# Tuning a nanobody against SsrA-binding protein

The target was SsrA-binding protein: MSIIQNRKAFHDYFIEEKLEAGLVLEGWEVKAIRAGRVQLKESYVDWKNGAFWLIGCHITPLQSASTHVKPDPVRPRKLLMSQAEINRFIGKVERAGYTMMALDLHYTKGNVKAEVGLAKGKKLHDKRDTEKDREWQREKQRVMKNQRGAA

The starting nanobody was: AVQLQASGGGFVQPGGSLRLSCAASGFTSDIRAMGWFRQAPGKEREFVSAIALRAGSTYYADSVKGRFTISRDNSKNTVYLQMNSLRAEDTATYYCAAASLLAQFEPHRVNYWGQGTQVTVSS

Predicted complex (target, then binder):
Amino acid sequence: MSIIQNRKAFHDYFIEEKLEAGLVLEGWEVKAIRAGRVQLKESYVDWKNGAFWLIGCHITPLQSASTHVKPDPVRPRKLLMSQAEINRFIGKVERAGYTMMALDLHYTKGNVKAEVGLAKGKKLHDKRDTEKDREWQREKQRVMKNQRGAA
Amino acid sequence: AVQLQASGGGFVQPGGSLRLSCAASGFTSDIRAMGWFRQAPGKEREFVSAIALRAGSTYYADSVKGRFTISRDNSKNTVYLQMNSLRAEDTATYYCAAASLLAQFEPHRVNYWGQGTQVTVSS
């Protein structure tokens, strides 16, 4: 049962391969997702400690969750994939023009899962777009600061 | 953490050559791409070249294709940038960078930056 689709991914990219991955979530995040308070639009997939991570997926806490833990709406979330799946995707994303994306969130047997895709067609001229580089630099520094704080 | 140590910059006349090197140390298993960006005074940091550390594939900005060559040593922890046929426009601070994935080799997604090394091309 679908929760949310990353419509931008299907608009801007050709999806060559997909797989279903688990997602490491905290209890407040599961509640917020069930209430529809999740966005994938600005998310991307990163690699760290032998695993893929969903970065920039915004989950807005419910009001009841605000006193539980200091929730971080954009904390990095680990994608749960078999070693064989990891090995297959990591080898493919090392080629130019390929990236990995979260395509949707959905339920499988009551659990939140992510459809993860190998995407092609990202425009190469983005590497030369200086206005985009400035905007991305500000956002990266904020995200990386949050990651280092979790360590 | 990963530390990047860049070297090889300097002063050279137009048409000359320089070779930059960058050594990665620390927990390097989390990086799969390394390469170079540059920043001229008053301009934004721009992509120069990248190499996929395990696959060996190489990538270049259009402005340096045919003149610059990126390579890696056998350890896959050191990358080199051979810069030939240098022009005044190549004058910049050159930054070694490392990313966990090649797709993240952009100024705002790079995981690690080295200190810059100055390249000056002038008569």
């Amino acid at each position: 049962m679908s929760i949310i689709q990353n419509r931008k991914a299907f608009h801007d990219y050709f999806i060559e391969e997909k797989l279903e991955a688990g997602l490491v979530l905290e209890g407040w995040e599961v509640k917020a997702i069930r209430a529809g308070r999740v966005q994938l639009k600005e998310s991307y997939v990163d690699w760290k400690n032998g695993a893929f991570w969903l970065i920039g997926c915004h989950i807005t806490p419910l009001q009841s969750a605000s006193t539980h833990v200091k929730p971080d709406p954009v904390r990095p979330r680990k994608l749960l994939m078999s070693q064989a799946e990891i090995n297959r995707f990591i080898g493919k994303v090392e080629r130019a023009g390929y990236t990995m994306m979260a395509l949707d969130l959905h339920y499988t047997k009551g659990n939140v899962k992510a459809e993860v895709g190998l995407a092609k067609g990202k425009k190469l001229h983005d590497k030369r777009d200086t206005e985009k580089d400035r905007e991305w630099q500000r956002e990266k520094q904020r995200v990386m600061k949050n990651q280092r704080g979790a360590a | 953490a990963v530390q990047l140590q860049a070297s090889g910059g300097g002063f050279v006349q137009p048409g000359g050559s320089l070779r930059l090197s960058c050594a990665a140390s620390g927990f390097t298993s989390d990086i799969r791409a390394m390469g170079w960006f540059r920043q001229a005074p008053g301009k934004e940091r721009e992509f120069v070249s990248a190499i996929a550390l395990r696959a060996g594939s190489t990538y270049y900005a259009d402005s340096v294709k045919g003149r610059f060559t990126i390579s890696r040593d056998n350890s896959k922890n050191t990358v080199y940038l051979q810069m030939n046929s240098l022009r005044a426009e190549d004058t910049a601070t050159y930054y070694c960078a490392a990313a966990s994935l090649l797709a993240q080799f952009e100024p705002h997604r790079v995981n690690y930056w080295g200190q810059g090394t100055q390249v000056t091309v002038s008569s």

Numbering is sequential along each chain and follows no antibody scheme. The target site combined strand residues, including Tyr44, Val45, Asp46 and Trp47, with a helix bearing Ile90, Val93 and Glu94. The nanobody's third binding loop, CDR3, lay mainly against the strands, while CDR1 and CDR2 reached the helix. All structures and binding effects here were computed, not measured.

## Serine 100 to leucine

Ser100 in CDR3 rested against the target's Trp47 and hydrogen-bonded to its backbone and to Asp46. With leucine installed, the nanobody was predicted to be an inferior binder. It could not be placed reliably on the target, perhaps because leucine is bulkier and lacks a hydroxyl. Serine stayed.

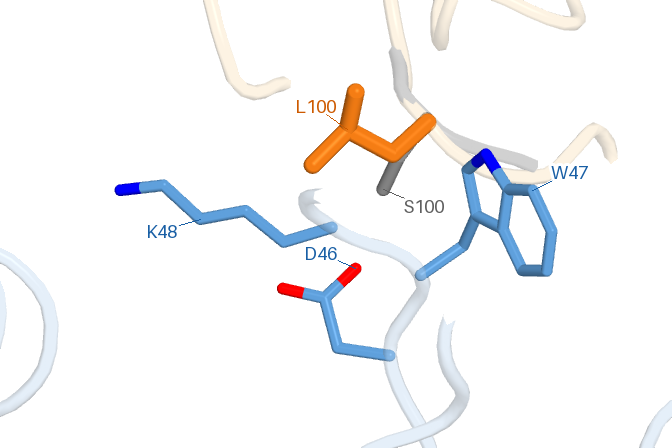
Serine 100 (gray) to leucine (orange), overlaid on the earlier pose, with target Asp46, Trp47 and Lys48 (blue). Each close-up shows one of several predicted models, with close polar atoms joined by dashes; a bond that most other predictions lack is treated as absent in the text.

## Asparagine 111 to proline

Asn111 in CDR3 only grazed the target's Asp46. The computed effect of proline was detrimental. No dependable binding pose emerged, possibly because proline's ring constrained the loop backbone. The starting design remained the best so far.

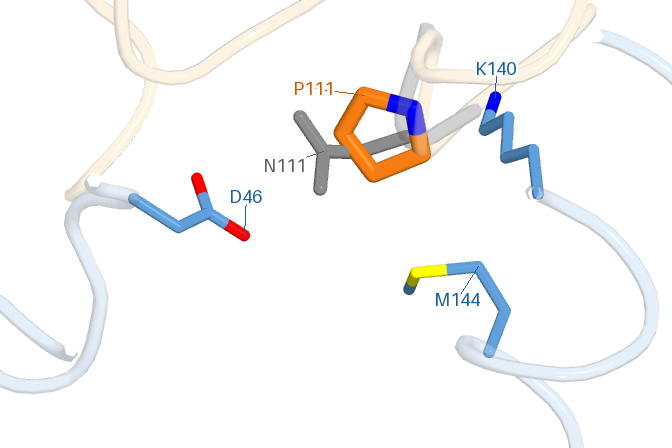
Asparagine 111 to proline, overlaid on the earlier pose, with target Asp46, Lys140 and Met144.

## Asparagine 111 to histidine

The same asparagine, at the fringe of the target's Asp46, next became histidine. The model indicated that this change strongly favored complex formation, and it was carried forward. Histidine also only grazed Asp46, while the pose shifted and the binder's Tyr59 stopped resting against target Ala96. These contacts did not explain the gain.

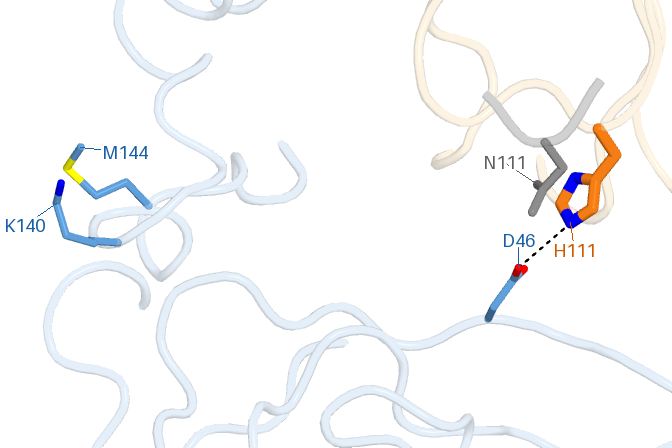
Asparagine 111 to histidine, with target Asp46, Lys140 and Met144.

## Arginine 32 to asparagine

Arg32 in CDR1 lay against the target's Trp47, Ile90 and Glu94, forming a salt bridge with the last. Asparagine seemed to diminish predicted affinity relative to the best design so far, and was dropped. It touched only Ile90, probably lacking arginine's reach as well as its charge. In the shifted pose, the binder's Ser57 and Gln104 lost hydrogen bonds to the target backbone, and new contacts elsewhere apparently did not compensate.

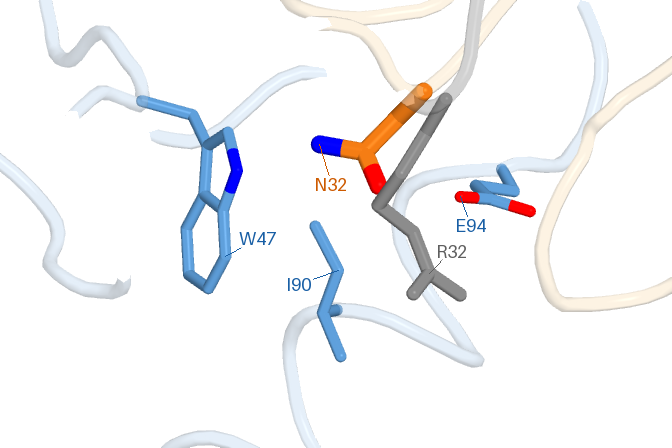
Arginine 32 to asparagine, with target Trp47, Ile90 and Glu94.

## Glutamine 104 to asparagine

Gln104 in CDR3 contacted the target's Tyr44 and Asp46 and hydrogen-bonded to the Val45 backbone. Following the change to asparagine, the nanobody was expected to bind much more tightly, making this the best design so far.

Asn104 kept the Tyr44 and Val45 interactions and hydrogen-bonded to Asp46. As the pose adjusted, the binder's Ser100 traded its bond to Asp46 for one to the Trp47 backbone, and Leu101 reached target Phe52. Shortening the side chain by one carbon probably seated the loop better along the strand.

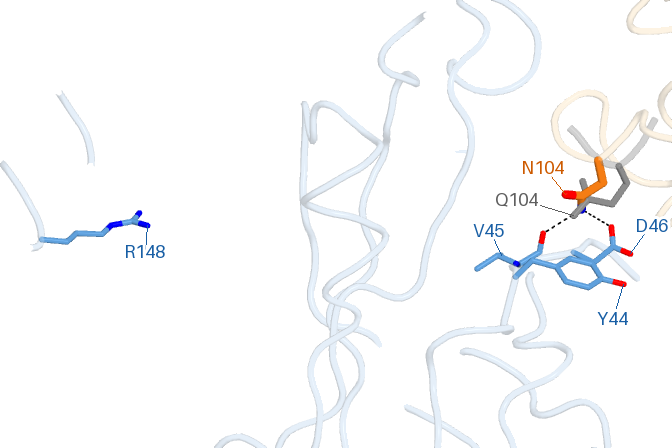
Glutamine 104 to asparagine, with target Tyr44, Val45, Asp46 and Arg148.

## Asparagine 104 to leucine

The new Asn104 touched target Tyr44 and hydrogen-bonded to Val45 and Asp46. Changing it to leucine greatly weakened modelled binding, so asparagine stayed. Leucine lay against Tyr44 and Asp46 without either bond, and the adjustments at the binder's Ser100 and Leu101 were reversed. Since the two side chains are similar in size, the polar amide was probably what mattered.

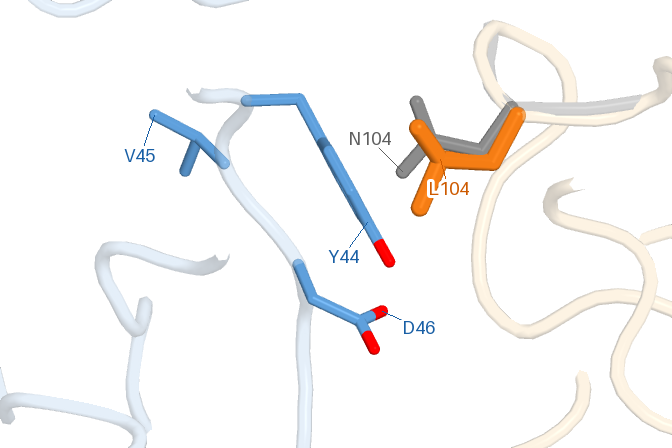
Asparagine 104 to leucine, overlaid in the new pose, with target Tyr44, Val45 and Asp46.

## Asparagine 104 to arginine

Another variant replaced Asn104, which engaged target Tyr44, Val45 and Asp46, with a long, positive side chain. With arginine installed, the nanobody was predicted to be a far inferior binder, and the change was discarded. Arginine found no stable partner, and the binder's Ser100 lost its bond to the Trp47 backbone. Despite a charge complementary to Asp46, arginine was probably too long to fit.

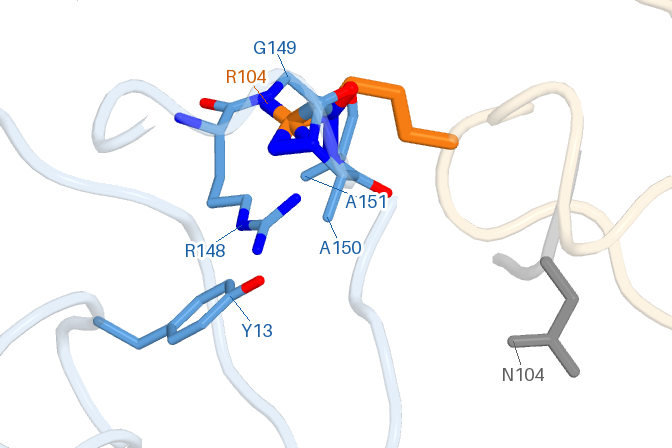
Asparagine 104 to arginine, overlaid in the new pose, with target Tyr13 and Arg148 through Ala151.

## Alanine 55 to asparagine

Ala55 in CDR2 sat against the target's Glu94. The computed effect of asparagine was roughly neutral, and alanine was retained. Asparagine scarcely reached Glu94, while the binder's Tyr59 regained target Ala96 and Leu101 left target Phe52. These gains and losses may have offset each other.

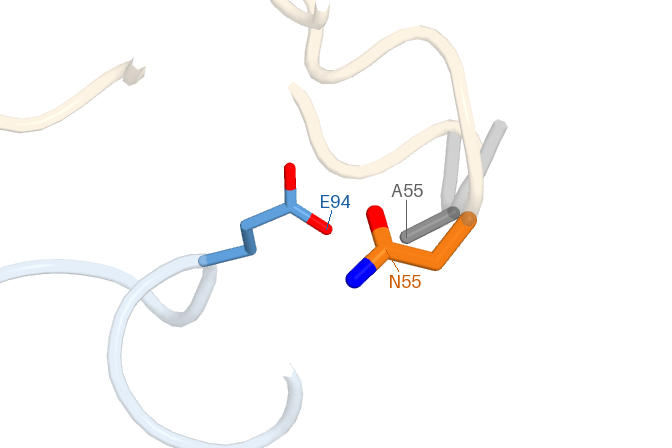
Alanine 55 to asparagine, overlaid in the new pose, with target Glu94.

## Arginine 32 to isoleucine

Arg32 still spanned target Trp47 and Ile90 and paired with Glu94. In the model, isoleucine strongly disfavored complex formation and was not kept. It touched Ile90 and Glu94 but lost Trp47 and the salt bridge, suggesting that a short, branched hydrocarbon could not cover this patch. The binder's Arg54 formed its own bridge to Glu94, but Ala55 and Ser57 lost their contacts there.

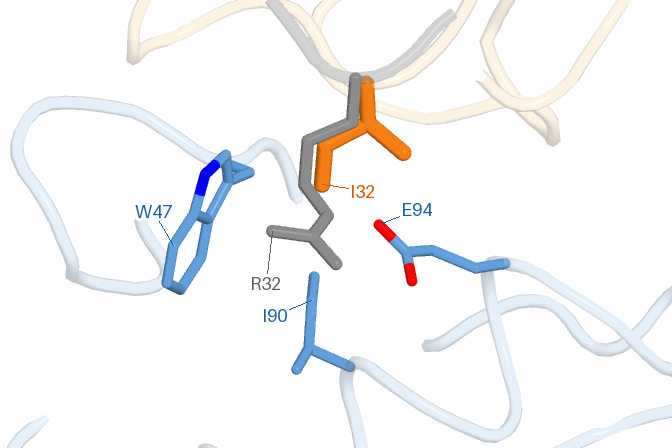
Arginine 32 to isoleucine, overlaid in the new pose, with target Trp47, Ile90 and Glu94.

## Arginine 109 to methionine

Arg109 in CDR3 leaned on the target's Tyr44. Methionine seemed to diminish computed affinity, so arginine stayed. The Tyr44 contact survived, although the pose moved and the binder's Leu101 exchanged target Phe52 for Val93. The contacts gave no clear cause, but arginine's positive charge may have suited the aromatic ring.

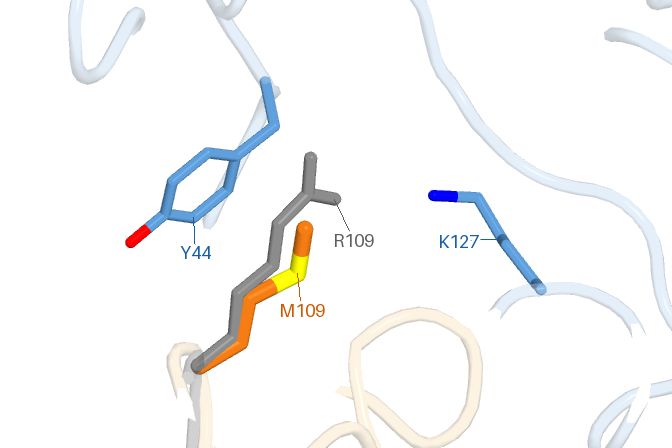
Arginine 109 to methionine, overlaid in the new pose, with target Tyr44 and Lys127.

## Arginine 32 to glutamate

This change reversed the charge of Arg32, the partner of target Glu94 and neighbor of Trp47 and Ile90. Following it, the nanobody was expected to bind much less tightly, and arginine was retained. Glutamate touched only Glu94, bringing together negative charges that probably repelled each other. The binder's Ala55 and Ser57 also lost their hold on Glu94.

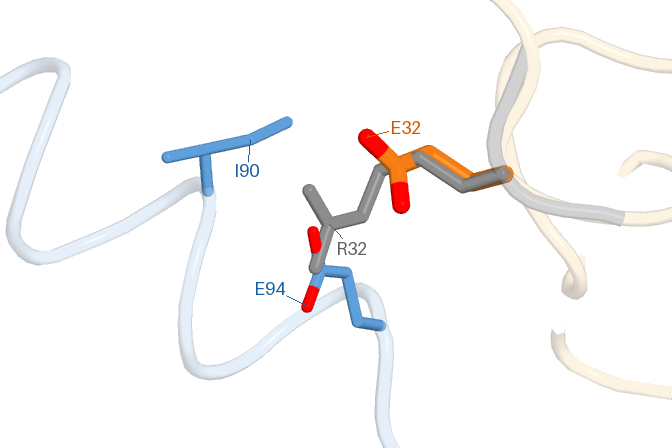
Arginine 32 to glutamate, overlaid in the new pose, with target Ile90 and Glu94.

## Serine 100 to glutamate

In the best design so far, Ser100 rested against target Trp47 and hydrogen-bonded to its backbone. Glutamate greatly weakened predicted binding and was dropped. The model gave no trustworthy pose, but extra bulk and a negative charge near target Asp46 were plausible causes.

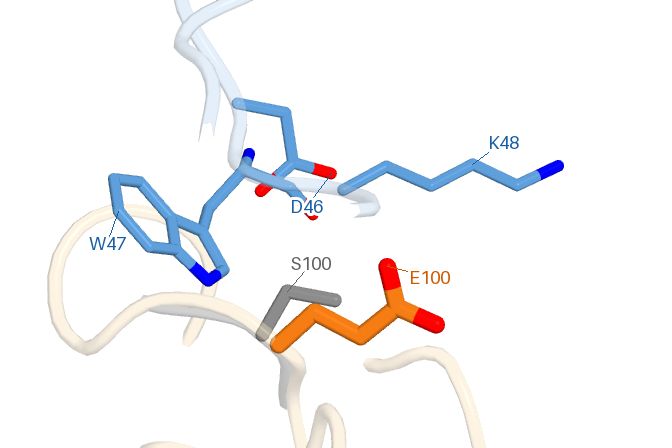
Serine 100 to glutamate, overlaid on the earlier pose, with target Asp46, Trp47 and Lys48.

## Leucine 102 to arginine

Leu102 in CDR3 lightly brushed the target's Val93 and Glu94. With arginine installed, the nanobody was predicted to be a roughly equivalent binder, so leucine stayed. Arginine lay against target Gly97 and hydrogen-bonded to the backbones of Val93, Gly97 and Tyr98. The cost of immobilizing a flexible, charged side chain and stripping away its water may have cancelled the benefit of these bonds.

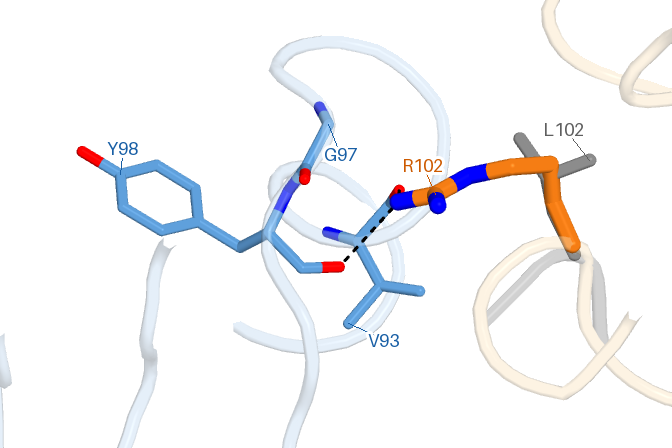
Leucine 102 to arginine, overlaid in the new pose, with target Val93, Gly97 and Tyr98.

## Arginine 109 to glutamate

Arg109, lying against target Tyr44, was replaced by negatively charged glutamate. The modelled effect was severely detrimental, and the change was discarded. The variant could not be positioned with confidence. Together with the milder loss for neutral methionine, this suggested a preference for positive charge here.

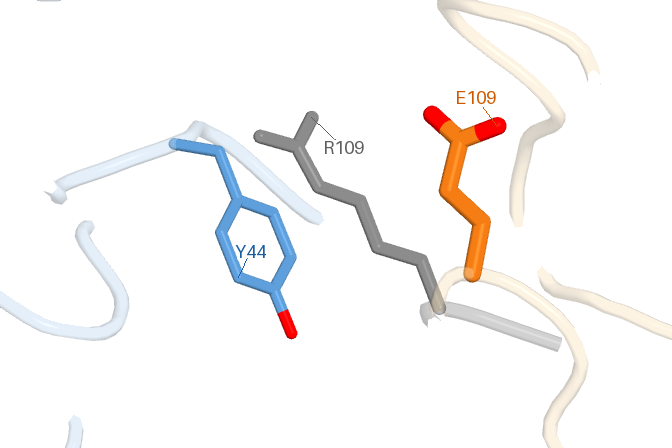
Arginine 109 to glutamate, overlaid on the earlier pose, with target Tyr44.

## Serine 100 to aspartate

Ser100, which touched target Trp47 and bonded to its backbone, next became aspartate. By prediction, this strongly disfavored complex formation, and serine stayed. Aspartate still touched Trp47 but lost the hydrogen bond and sat close to the target's Asp46. Repulsion could explain why both acidic replacements brought large losses, whereas neutral leucine had cost the starting design less.

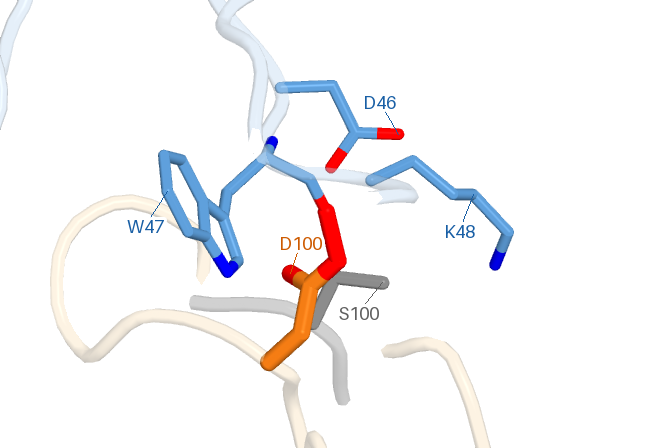
Serine 100 to aspartate, with target Asp46, Trp47 and Lys48.

## Arginine 32 to methionine

Long but uncharged methionine replaced Arg32, which contacted target Trp47 and Ile90 and formed the salt bridge with Glu94. The change seemed to diminish predicted affinity and was not kept. Methionine touched all three residues but could not form the bridge. The binder's Arg54 paired with Glu94 instead, while Ala55 and Ser57 lost their contacts with it. Reach without charge was apparently insufficient.

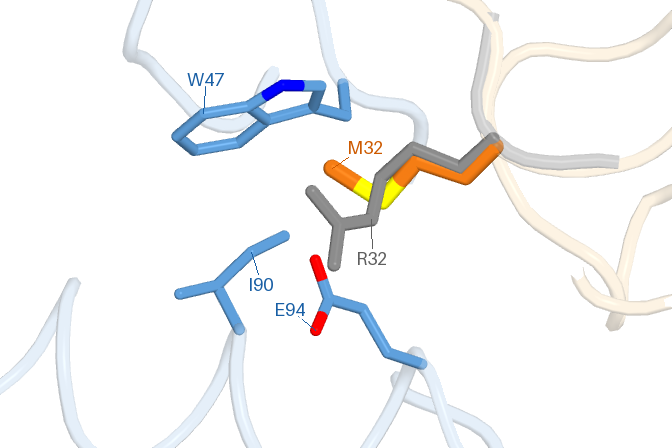
Arginine 32 to methionine, overlaid in the new pose, with target Trp47, Ile90 and Glu94.

## The final design

The best design overall combined asparagine 111 to histidine with glutamine 104 to asparagine. It was predicted to bind far better than the starting nanobody, and its interface was modelled with confidence.

Its sequence was: AVQLQASGGGFVQPGGSLRLSCAASGFTSDIRAMGWFRQAPGKEREFVSAIALRAGSTYYADSVKGRFTISRDNSKNTVYLQMNSLRAEDTATYYCAAASLLANFEPHRVHYWGQGTQVTVSS

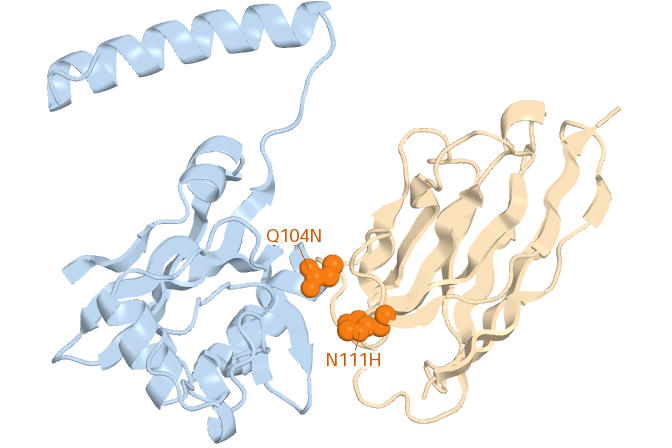
The final complex, with the target pale blue, the binder pale orange and the changed side chains, Asn104 and His111, as orange spheres.

## What this target wants from a binder

Along the target strand from Tyr44 to Trp47, the predictions favored compact, neutral hydrogen-bonding residues in CDR3: serine at 100 for the Trp47 backbone, and asparagine at 104 for Asp46 and the Val45 backbone. They also favored histidine at 111. It hydrogen-bonded to Asp46 in the final model, although that bond was absent when its benefit first appeared.

Arginine was preferred at binder position 32, where it spanned target Trp47 and Ile90 and paired with Glu94, and at 109, against target Tyr44. Binder positions 55 and 102 each tolerated the one replacement tried. The binder's Asp30, Ala52, Ser57, Leu101 and Ala103 also made contacts, but their preferences went untested.

The predictions argued most strongly against acidic residues at 32, 100 and 109, isoleucine at 32, and leucine or arginine at 104. They also disfavored the other uncharged replacements for either arginine, leucine at 100 and proline at 111.